The site considered here, on a muconolactone isomerase domain-containing protein from Corynebacterium, poses a mixed chemical problem. Its loops offer proline, alanine and tryptophan surfaces interrupted by exposed backbone, while the neighbouring helices carry both acidic and basic side chains. A binder has to cover the nonpolar patches without stranding the polar groups between them. No experimental measurements enter this account: all structures and binding effects are computational predictions.

Target sequence: MSNPYLVIIRATTPDDMDPEVRADLLQRTRDMLPAGFYQVVGQRSVAGILETEDIDAWVAQLPLAPWAEVEVTALRQR

Starting antibody Fv: VH: QVQLVQSGAEVKKPGSSVKVSCKASGGSTSRYFISWVRQAPGQGLEWMGGITHGFSFTNYAQKFQGRVTITADESTSTAYMELSSLRSEDTAVYYCARAELGGIGIGFWGQGTLVTVSS VL: DIQMTQSPSSLSASVGDRVTITCRASQSVSRYLNWYQQKPGKAPKLLIYAASKLESGVPSRFSGSGSGTDFTLTISSLQPEDFATYYCQQTYSFPYTFGQGTKVEIK

This is the structural model for those sequences.
Amino acid sequence: MSNPYLVIIRATTPDDMDPEVRADLLQRTRDMLPAGFYQVVGQRSVAGILETEDIDAWVAQLPLAPWAEVEVTALRQR
Amino acid sequence: QVQLVQSGAEVKKPGSSVKVSCKASGGSTSRYFISWVRQAPGQGLEWMGGITHGFSFTNYAQKFQGRVTITADESTSTAYMELSSLRSEDTAVYYCARAELGGIGIGFWGQGTLVTVSS
Amino acid sequence: DIQMTQSPSSLSASVGDRVTITCRASQSVSRYLNWYQQKPGKAPKLLIYAASKLESGVPSRFSGSGSGTDFTLTISSLQPEDFATYYCQQTYSFPYTFGQGTKVEIK
Repeated sequence: MSNPYLVIIRATTPDDMDPEVRADLLQRTRDMLPAGFYQVVGQRSVAGILETEDIDAWVAQLPLAPWAEVEVTALRQR
Repeated sequence: QVQLVQSGAEVKKPGSSVKVSCKASGGSTSRYFISWVRQAPGQGLEWMGGITHGFSFTNYAQKFQGRVTITADESTSTAYMELSSLRSEDTAVYYCARAELGGIGIGFWGQGTLVTVSS
Repeated sequence: DIQMTQSPSSLSASVGDRVTITCRASQSVSRYLNWYQQKPGKAPKLLIYAASKLESGVPSRFSGSGSGTDFTLTISSLQPEDFATYYCQQTYSFPYTFGQGTKVEIK
């Protein structure tokens, strides 16, 4: 039931967001990420492989989701 | 100076659908999160769902999943909430509301739209 | 879903009284707790966000405290314009649930 996805998350928070709120959203989102996510060099984004039964539900629960671009690409073995 | 102006009151028959609009004016046009909240007569506030304006993110409360659709039109700065399969229990004032400061406080509210469902 | 429970459901108080309303979350919401005031026929008005931060333009007699699961709204000296219904709301995780409300009546 679980499927692998390439997930790229880029923060696109508004310029006028409270800095404490932004920092908290970033940290809570980071805490939700499984091991093996990497900072994308030269970008404000992280990338990794996520295995889940419901990728849409997972994305919808990210603290940063309302203010992030989340790219999802389904993967298969081989 | 953000202002949210909603569409006018509606009277609907059971089984039909309603689509309420929420037009933002004033302030910045950057990305922001719009919530839809309803209040039945004499009752409390109930969060229905929301959308990030200028982005495709939506989230719906499970109670309304399958009956509610929230959309946005960037060109007109307008969000929409459509509720289908209406019942008398859906009679309520429907509010749109914009979160301040990245979703912590919801400081900008529309005037509310009364939707009455009766035969 | 995180359930928010307010106490009391209603209260009567006199002008000048100190009023305290509590809100309890079914699980931790950290500091992501808002308080709203609503008068009949009007949209809710944000008073307090992030548990204790006063919204711009809100009188200083309103204050909020707490974190985690237990939160308090205090009106230090009730004014005639303060009779209304008050709601707490968590914005920690979706869905952003409200408490059932506390009606504050004069007398």

HC and LC denote the antibody's heavy and light chains, each numbered sequentially; residues without either prefix belong to the target. At the outset, HC CDR-H2 lies against A60, A65, P66, A68 and E69, while the LC reaches D18, D24, R28 and P66. Each mutant is built on and compared with the reference, the best design up to that point.

## Mutant 1: HC F57Y

HC F57, in CDR-H2, rests against A60, A65 and P66, and the substitution adds a hydroxyl to its ring. In summary, HC F57Y is a large predicted setback. The mutant has no reliable pose, so its contacts are unknown. One inference is that this nonpolar patch offers the hydroxyl too little room or no partner.

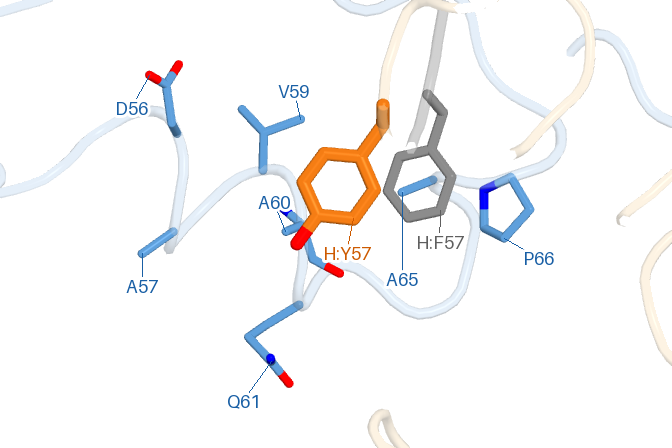
HC F57Y overlaid on the reference pose near A60, A65 and P66, with the old side chain gray, the new one orange and target residues blue. The close-ups each come from a single predicted structure, whose polar contacts are dashed; the text goes by what most predictions agree on, which may be fewer bonds.

## Mutant 2: HC F57G

This substitution removes the side chain covering A60, A65 and P66 altogether. The HC F57G mutant is predicted to bind far less avidly than the reference. No dependable binding mode emerges. Glycine presumably leaves the patch uncovered and may also loosen CDR-H2.

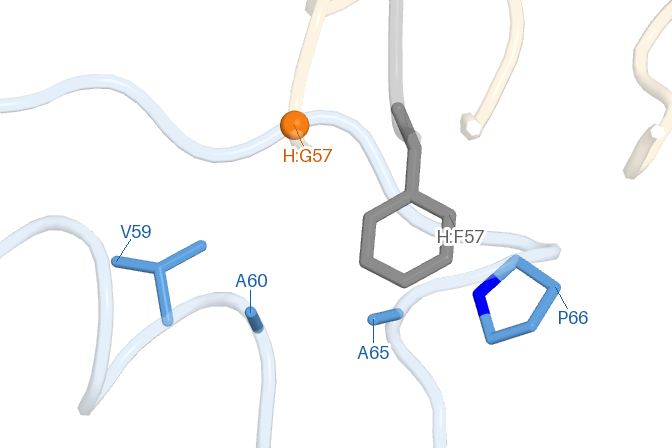
HC F57G beside V59, A60, A65 and P66.

## Mutant 3: HC F55W + LC Y32D

HC F55, in CDR-H2, lies against A68 and E69. LC Y32, in CDR-L1, leans on D24 and hydrogen-bonds to it. By prediction, HC F55W + LC Y32D severely impairs binding. The complex cannot be placed with confidence. An aspartate could repel D24 and a tryptophan could crowd the strand, but the two effects cannot be separated.

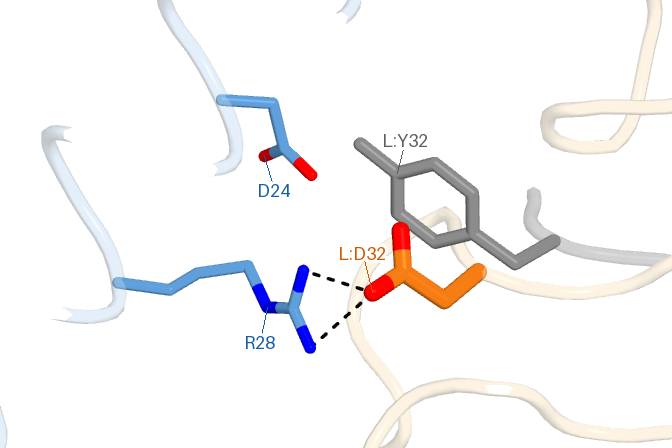
LC Y32D with D24 and R28.

## Mutant 4: LC Y92N

LC Y92, in CDR-L3, stacks against R28 and hydrogen-bonds to it through its own backbone. Against the target, the LC Y92N mutant performs worse than the reference in the model. Its pose is uncertain. Asparagine could in principle keep the backbone bond, so the likelier loss is the broad aromatic face against the arginine.

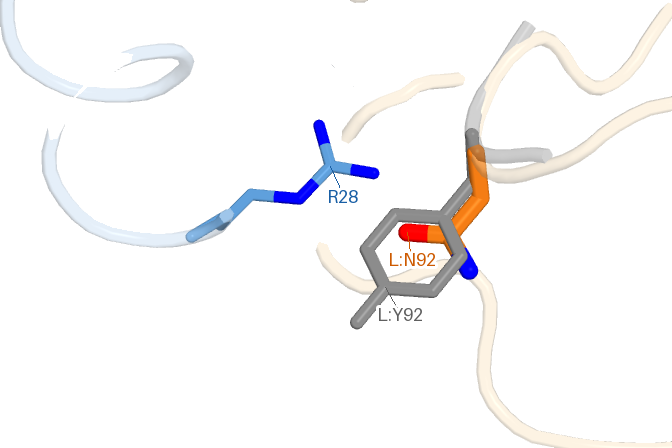
LC Y92N overlaid on the reference pose next to R28.

## Mutant 5: HC F57R + LC R31K

HC F57 covers A60, A65 and P66, whereas LC R31, in CDR-L1, only grazes E20. With HC F57R + LC R31K, the antibody is expected to bind much less avidly. There is no trustworthy pose to inspect. Placing a charge on the nonpolar patch seems more disruptive than exchanging two basic residues, although neither substitution is tested alone.

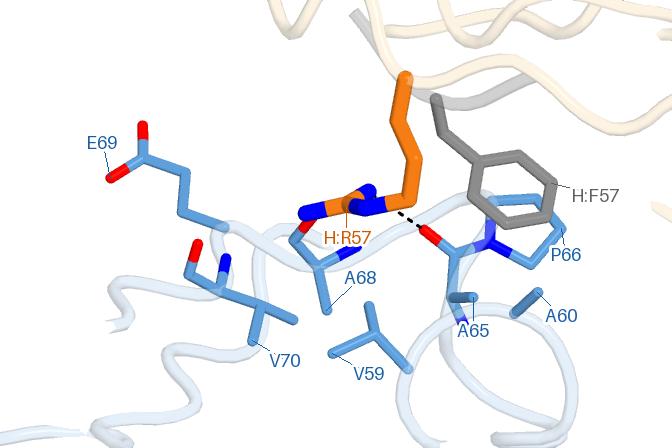
HC F57R near A60, A65, P66 and E69.

## Mutant 6: HC F55Q

Here the ring of HC F55, which lies against A68 and E69, gives way to an amide. The HC F55Q mutant is predicted to bind more strongly, and it becomes the reference. HC Q55 hydrogen-bonds to T12 and to the backbone of A68, while HC R31 gives up its own bond to T12. This part of the strand appears to reward a polar partner more than a hydrophobic cover.

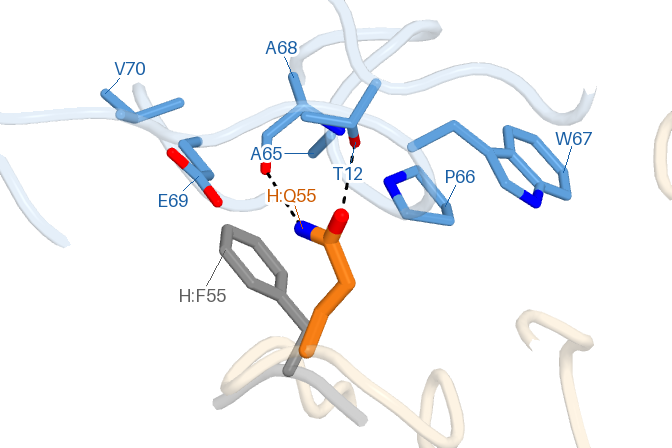
HC F55Q among T12, A68 and E69.

## Mutant 7: LC F94R

LC F94, in CDR-L3, sits against P66, and the substitution introduces a long, flexible cation. The computed verdict on LC F94R is a large setback relative to the reference. The mutant yields no credible pose, so there are no contacts to explain the result.

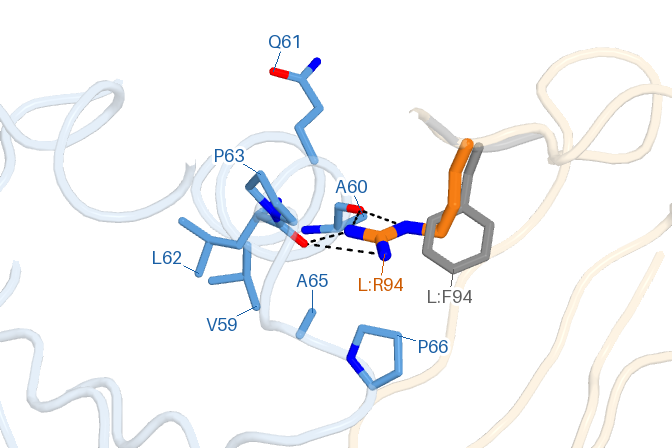
LC F94R near A60, L62 and P66.

## Mutant 8: HC Q55V + HC F57Y

HC Q55 bonds to T12 and the A68 backbone, and HC F57 now rests on A65 and P66. HC Q55V + HC F57Y is predicted to impair binding greatly. No settled pose is obtained. Valine cannot make the side-chain hydrogen bonds of glutamine, but HC F57Y was already very damaging alone, so the cost of the valine is unknown.

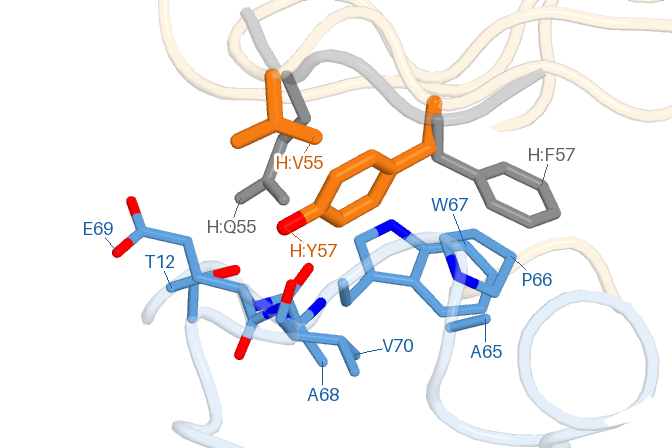
HC Q55V + HC F57Y overlaid on the reference pose near T12, A65, P66 and A68.

## Mutant 9: LC Y92E

The ring of LC Y92 lies along R28, which also bonds to its backbone; the substitution puts an acid in its place. In the model, the LC Y92E mutant performs worse against the target than the reference. LC E92 does form a salt bridge with R28, and LC K53 gains one with E20. However, the stacking and backbone bond at R28 disappear, as does the bond from HC N59 to the A60 backbone. Taken with LC Y92N, this suggests that aromatic contact is worth more here than an exposed ion pair.

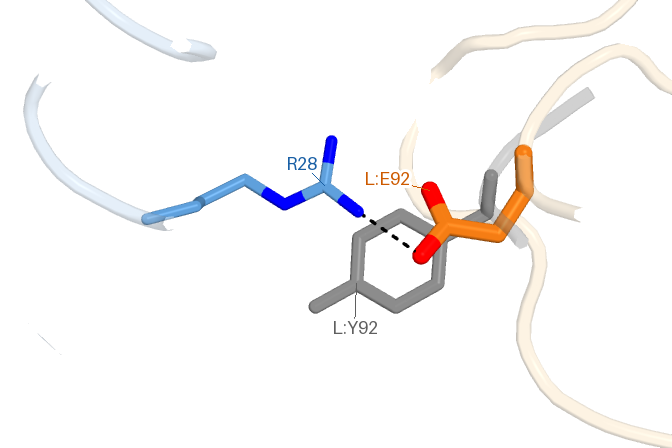
LC Y92E facing R28.

## Mutant 10: LC R31L + LC K53N

In the current reference, LC R31 forms a salt bridge with E20, and LC K53, in CDR-L2, just brushes D18. With LC R31L + LC K53N, the antibody is expected to bind less avidly. Neither new residue keeps a stable contact with the target. Removing two positive charges beside an acidic stretch plausibly explains the decline, though their individual shares are unresolved.

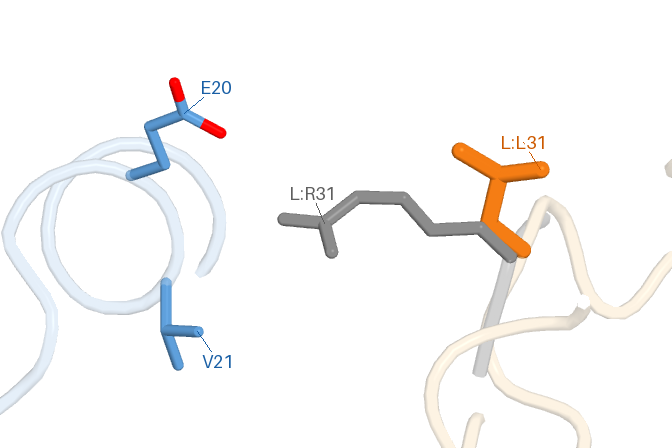
LC R31L near E20 and V21.

## Mutant 11: HC T52P

HC T52, in CDR-H2, touches P66 and hydrogen-bonds to its backbone. The HC T52P mutant is predicted to bind far less strongly. Its placement on the target is unreliable. Proline has no hydrogen-bond donor and restricts the backbone, so it may both remove this bond and distort the loop carrying HC Q55 and HC F57.

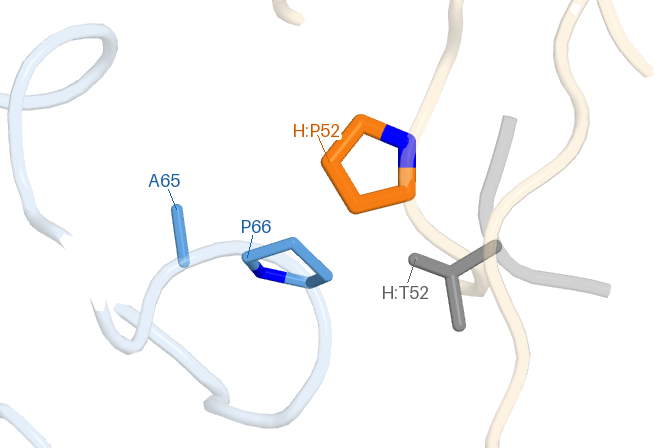
HC T52P beside A65 and P66.

## Mutant 12: HC N59I

HC N59, in CDR-H2, hydrogen-bonds to the backbone of A60, and its replacement is branched and nonpolar. Overall, HC N59I is a neutral change in the predictions, and the reference is retained. HC I59 makes only glancing contact with A60. The lost bond evidently contributes little, perhaps because water can readily take its place.

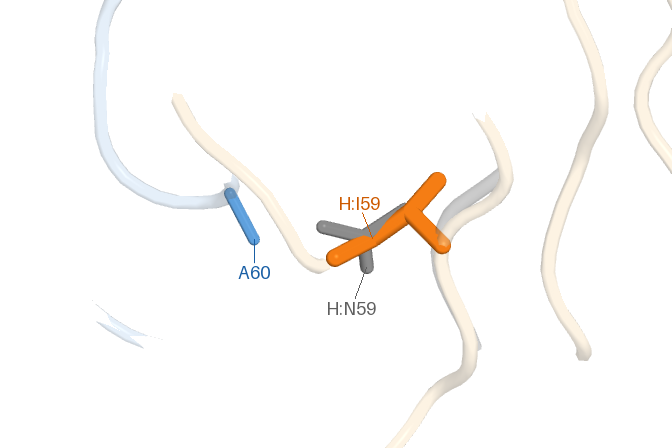
HC N59I next to A60.

## Mutant 13: HC A99L + HC I104L

Both positions lie in CDR-H3, where HC A99 has no persistent target contact and HC I104 rests on V21. The HC A99L + HC I104L mutant is expected to bind more avidly than the reference, and both substitutions are carried forward. HC L104 still rests on V21, and HC L99 still lacks a persistent contact, so the contacts do not account for the gain. Better support of the loop is possible, but neither leucine can be credited individually.

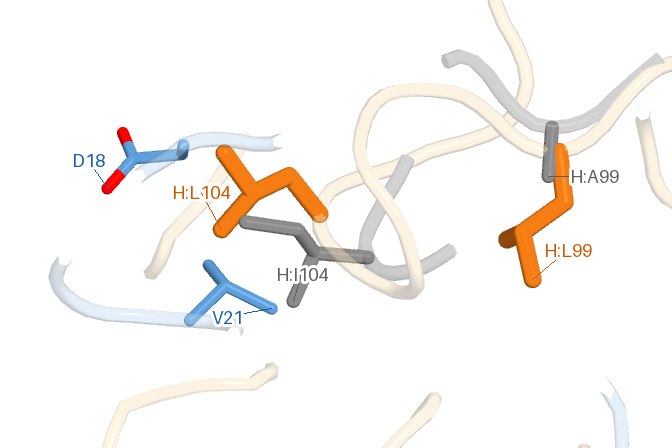
HC A99L + HC I104L with D18 and V21.

## Mutant 14: LC F94R

LC F94, still against P66, is again replaced by arginine, now in the reference carrying both CDR-H3 leucines. LC F94R is predicted to improve binding and enters the reference. LC R94 keeps the contact with P66 and hydrogen-bonds to the backbones of A60 and L62, while HC N59 loses its bond to A60. Arginine suits such a spot because its aliphatic stem can lie on proline while its tip donates to carbonyls.

The same substitution was a large setback in mutant 7, and only the two leucines distinguish the backgrounds. They may steady the complex enough for the arginine to engage, although the contacts do not establish this.

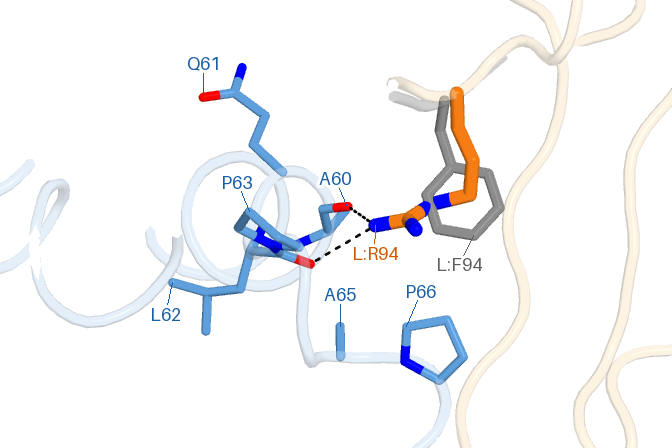
LC F94R with A60, L62, P63 and P66.

## Mutant 15: HC F57T

HC F57, lying on A65 and P66, is exchanged for a small, branched alcohol. Against the target, the HC F57T mutant is computed to perform far worse than the reference. HC T57 only skims A65 and A68. In CDR-H3, HC L101 also loses its contact with M17 and its backbone-to-backbone bond with D18. The phenyl ring therefore seems to help seat the antibody beyond its own immediate patch.

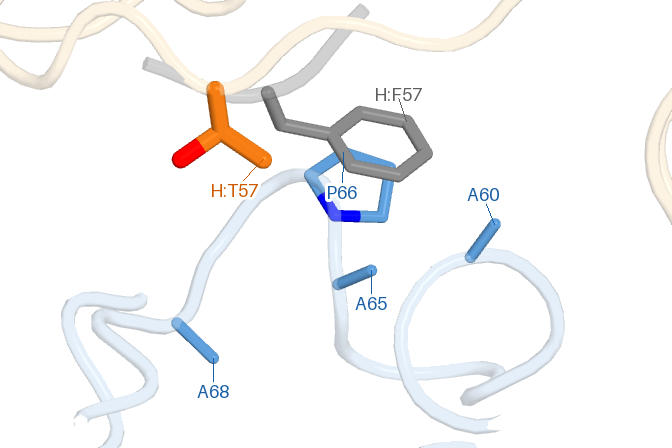
HC F57T near A65, P66 and A68.

## The resulting design and what the site favors

The best design carries HC F55Q + HC A99L + HC I104L + LC F94R. It has a confidently modelled interface and is predicted to bind far better than the starting antibody.

Final sequence: VH: QVQLVQSGAEVKKPGSSVKVSCKASGGSTSRYFISWVRQAPGQGLEWMGGITHGQSFTNYAQKFQGRVTITADESTSTAYMELSSLRSEDTAVYYCARLELGGLGIGFWGQGTLVTVSS VL: DIQMTQSPSSLSASVGDRVTITCRASQSVSRYLNWYQQKPGKAPKLLIYAASKLESGVPSRFSGSGSGTDFTLTISSLQPEDFATYYCQQTYSRPYTFGQGTKVEIK

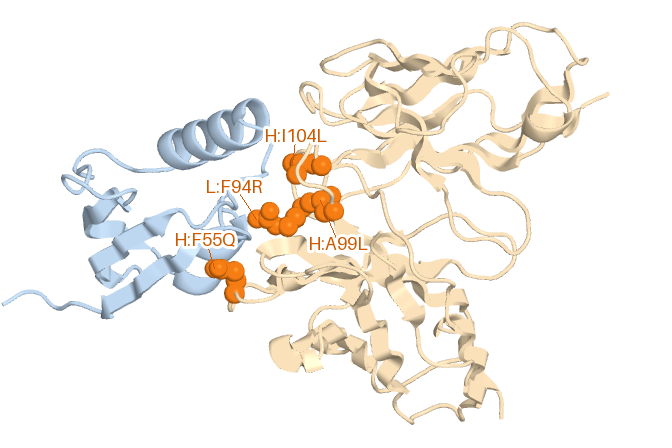
The whole final complex, with the target pale blue, the antibody pale orange and side chains that differ from the start shown as orange spheres.

The predictions favor an interface centred on P66, which is surrounded by HC F33, HC T52, HC F57 and LC R94. HC position 57 calls for phenylalanine: every smaller, hydroxylated or charged replacement tried fares much worse. Around this core, the target's backbone is best met by hydrogen-bond donors. These are threonine at HC 52, glutamine at HC 55 and, in the presence of the CDR-H3 leucines, arginine at LC 94. HC position 59 appears more permissive.

CDR-H3 supplies aliphatic cover. In the final model, HC L99 reaches W67, HC L101 lies on P14, M17 and W67, and HC L104 meets V21. On the charged helix, the predictions favor tyrosine at LC 92 against R28. Less directly, because the evidence comes from paired substitutions, they favor tyrosine at LC 32 against D24 and basic residues at LC 31 and 53 near E20 and D18. They argue against proline at HC 52, against stripping positive charge from beside the acidic stretch, and against trading the aromatic contact at R28 for a salt bridge.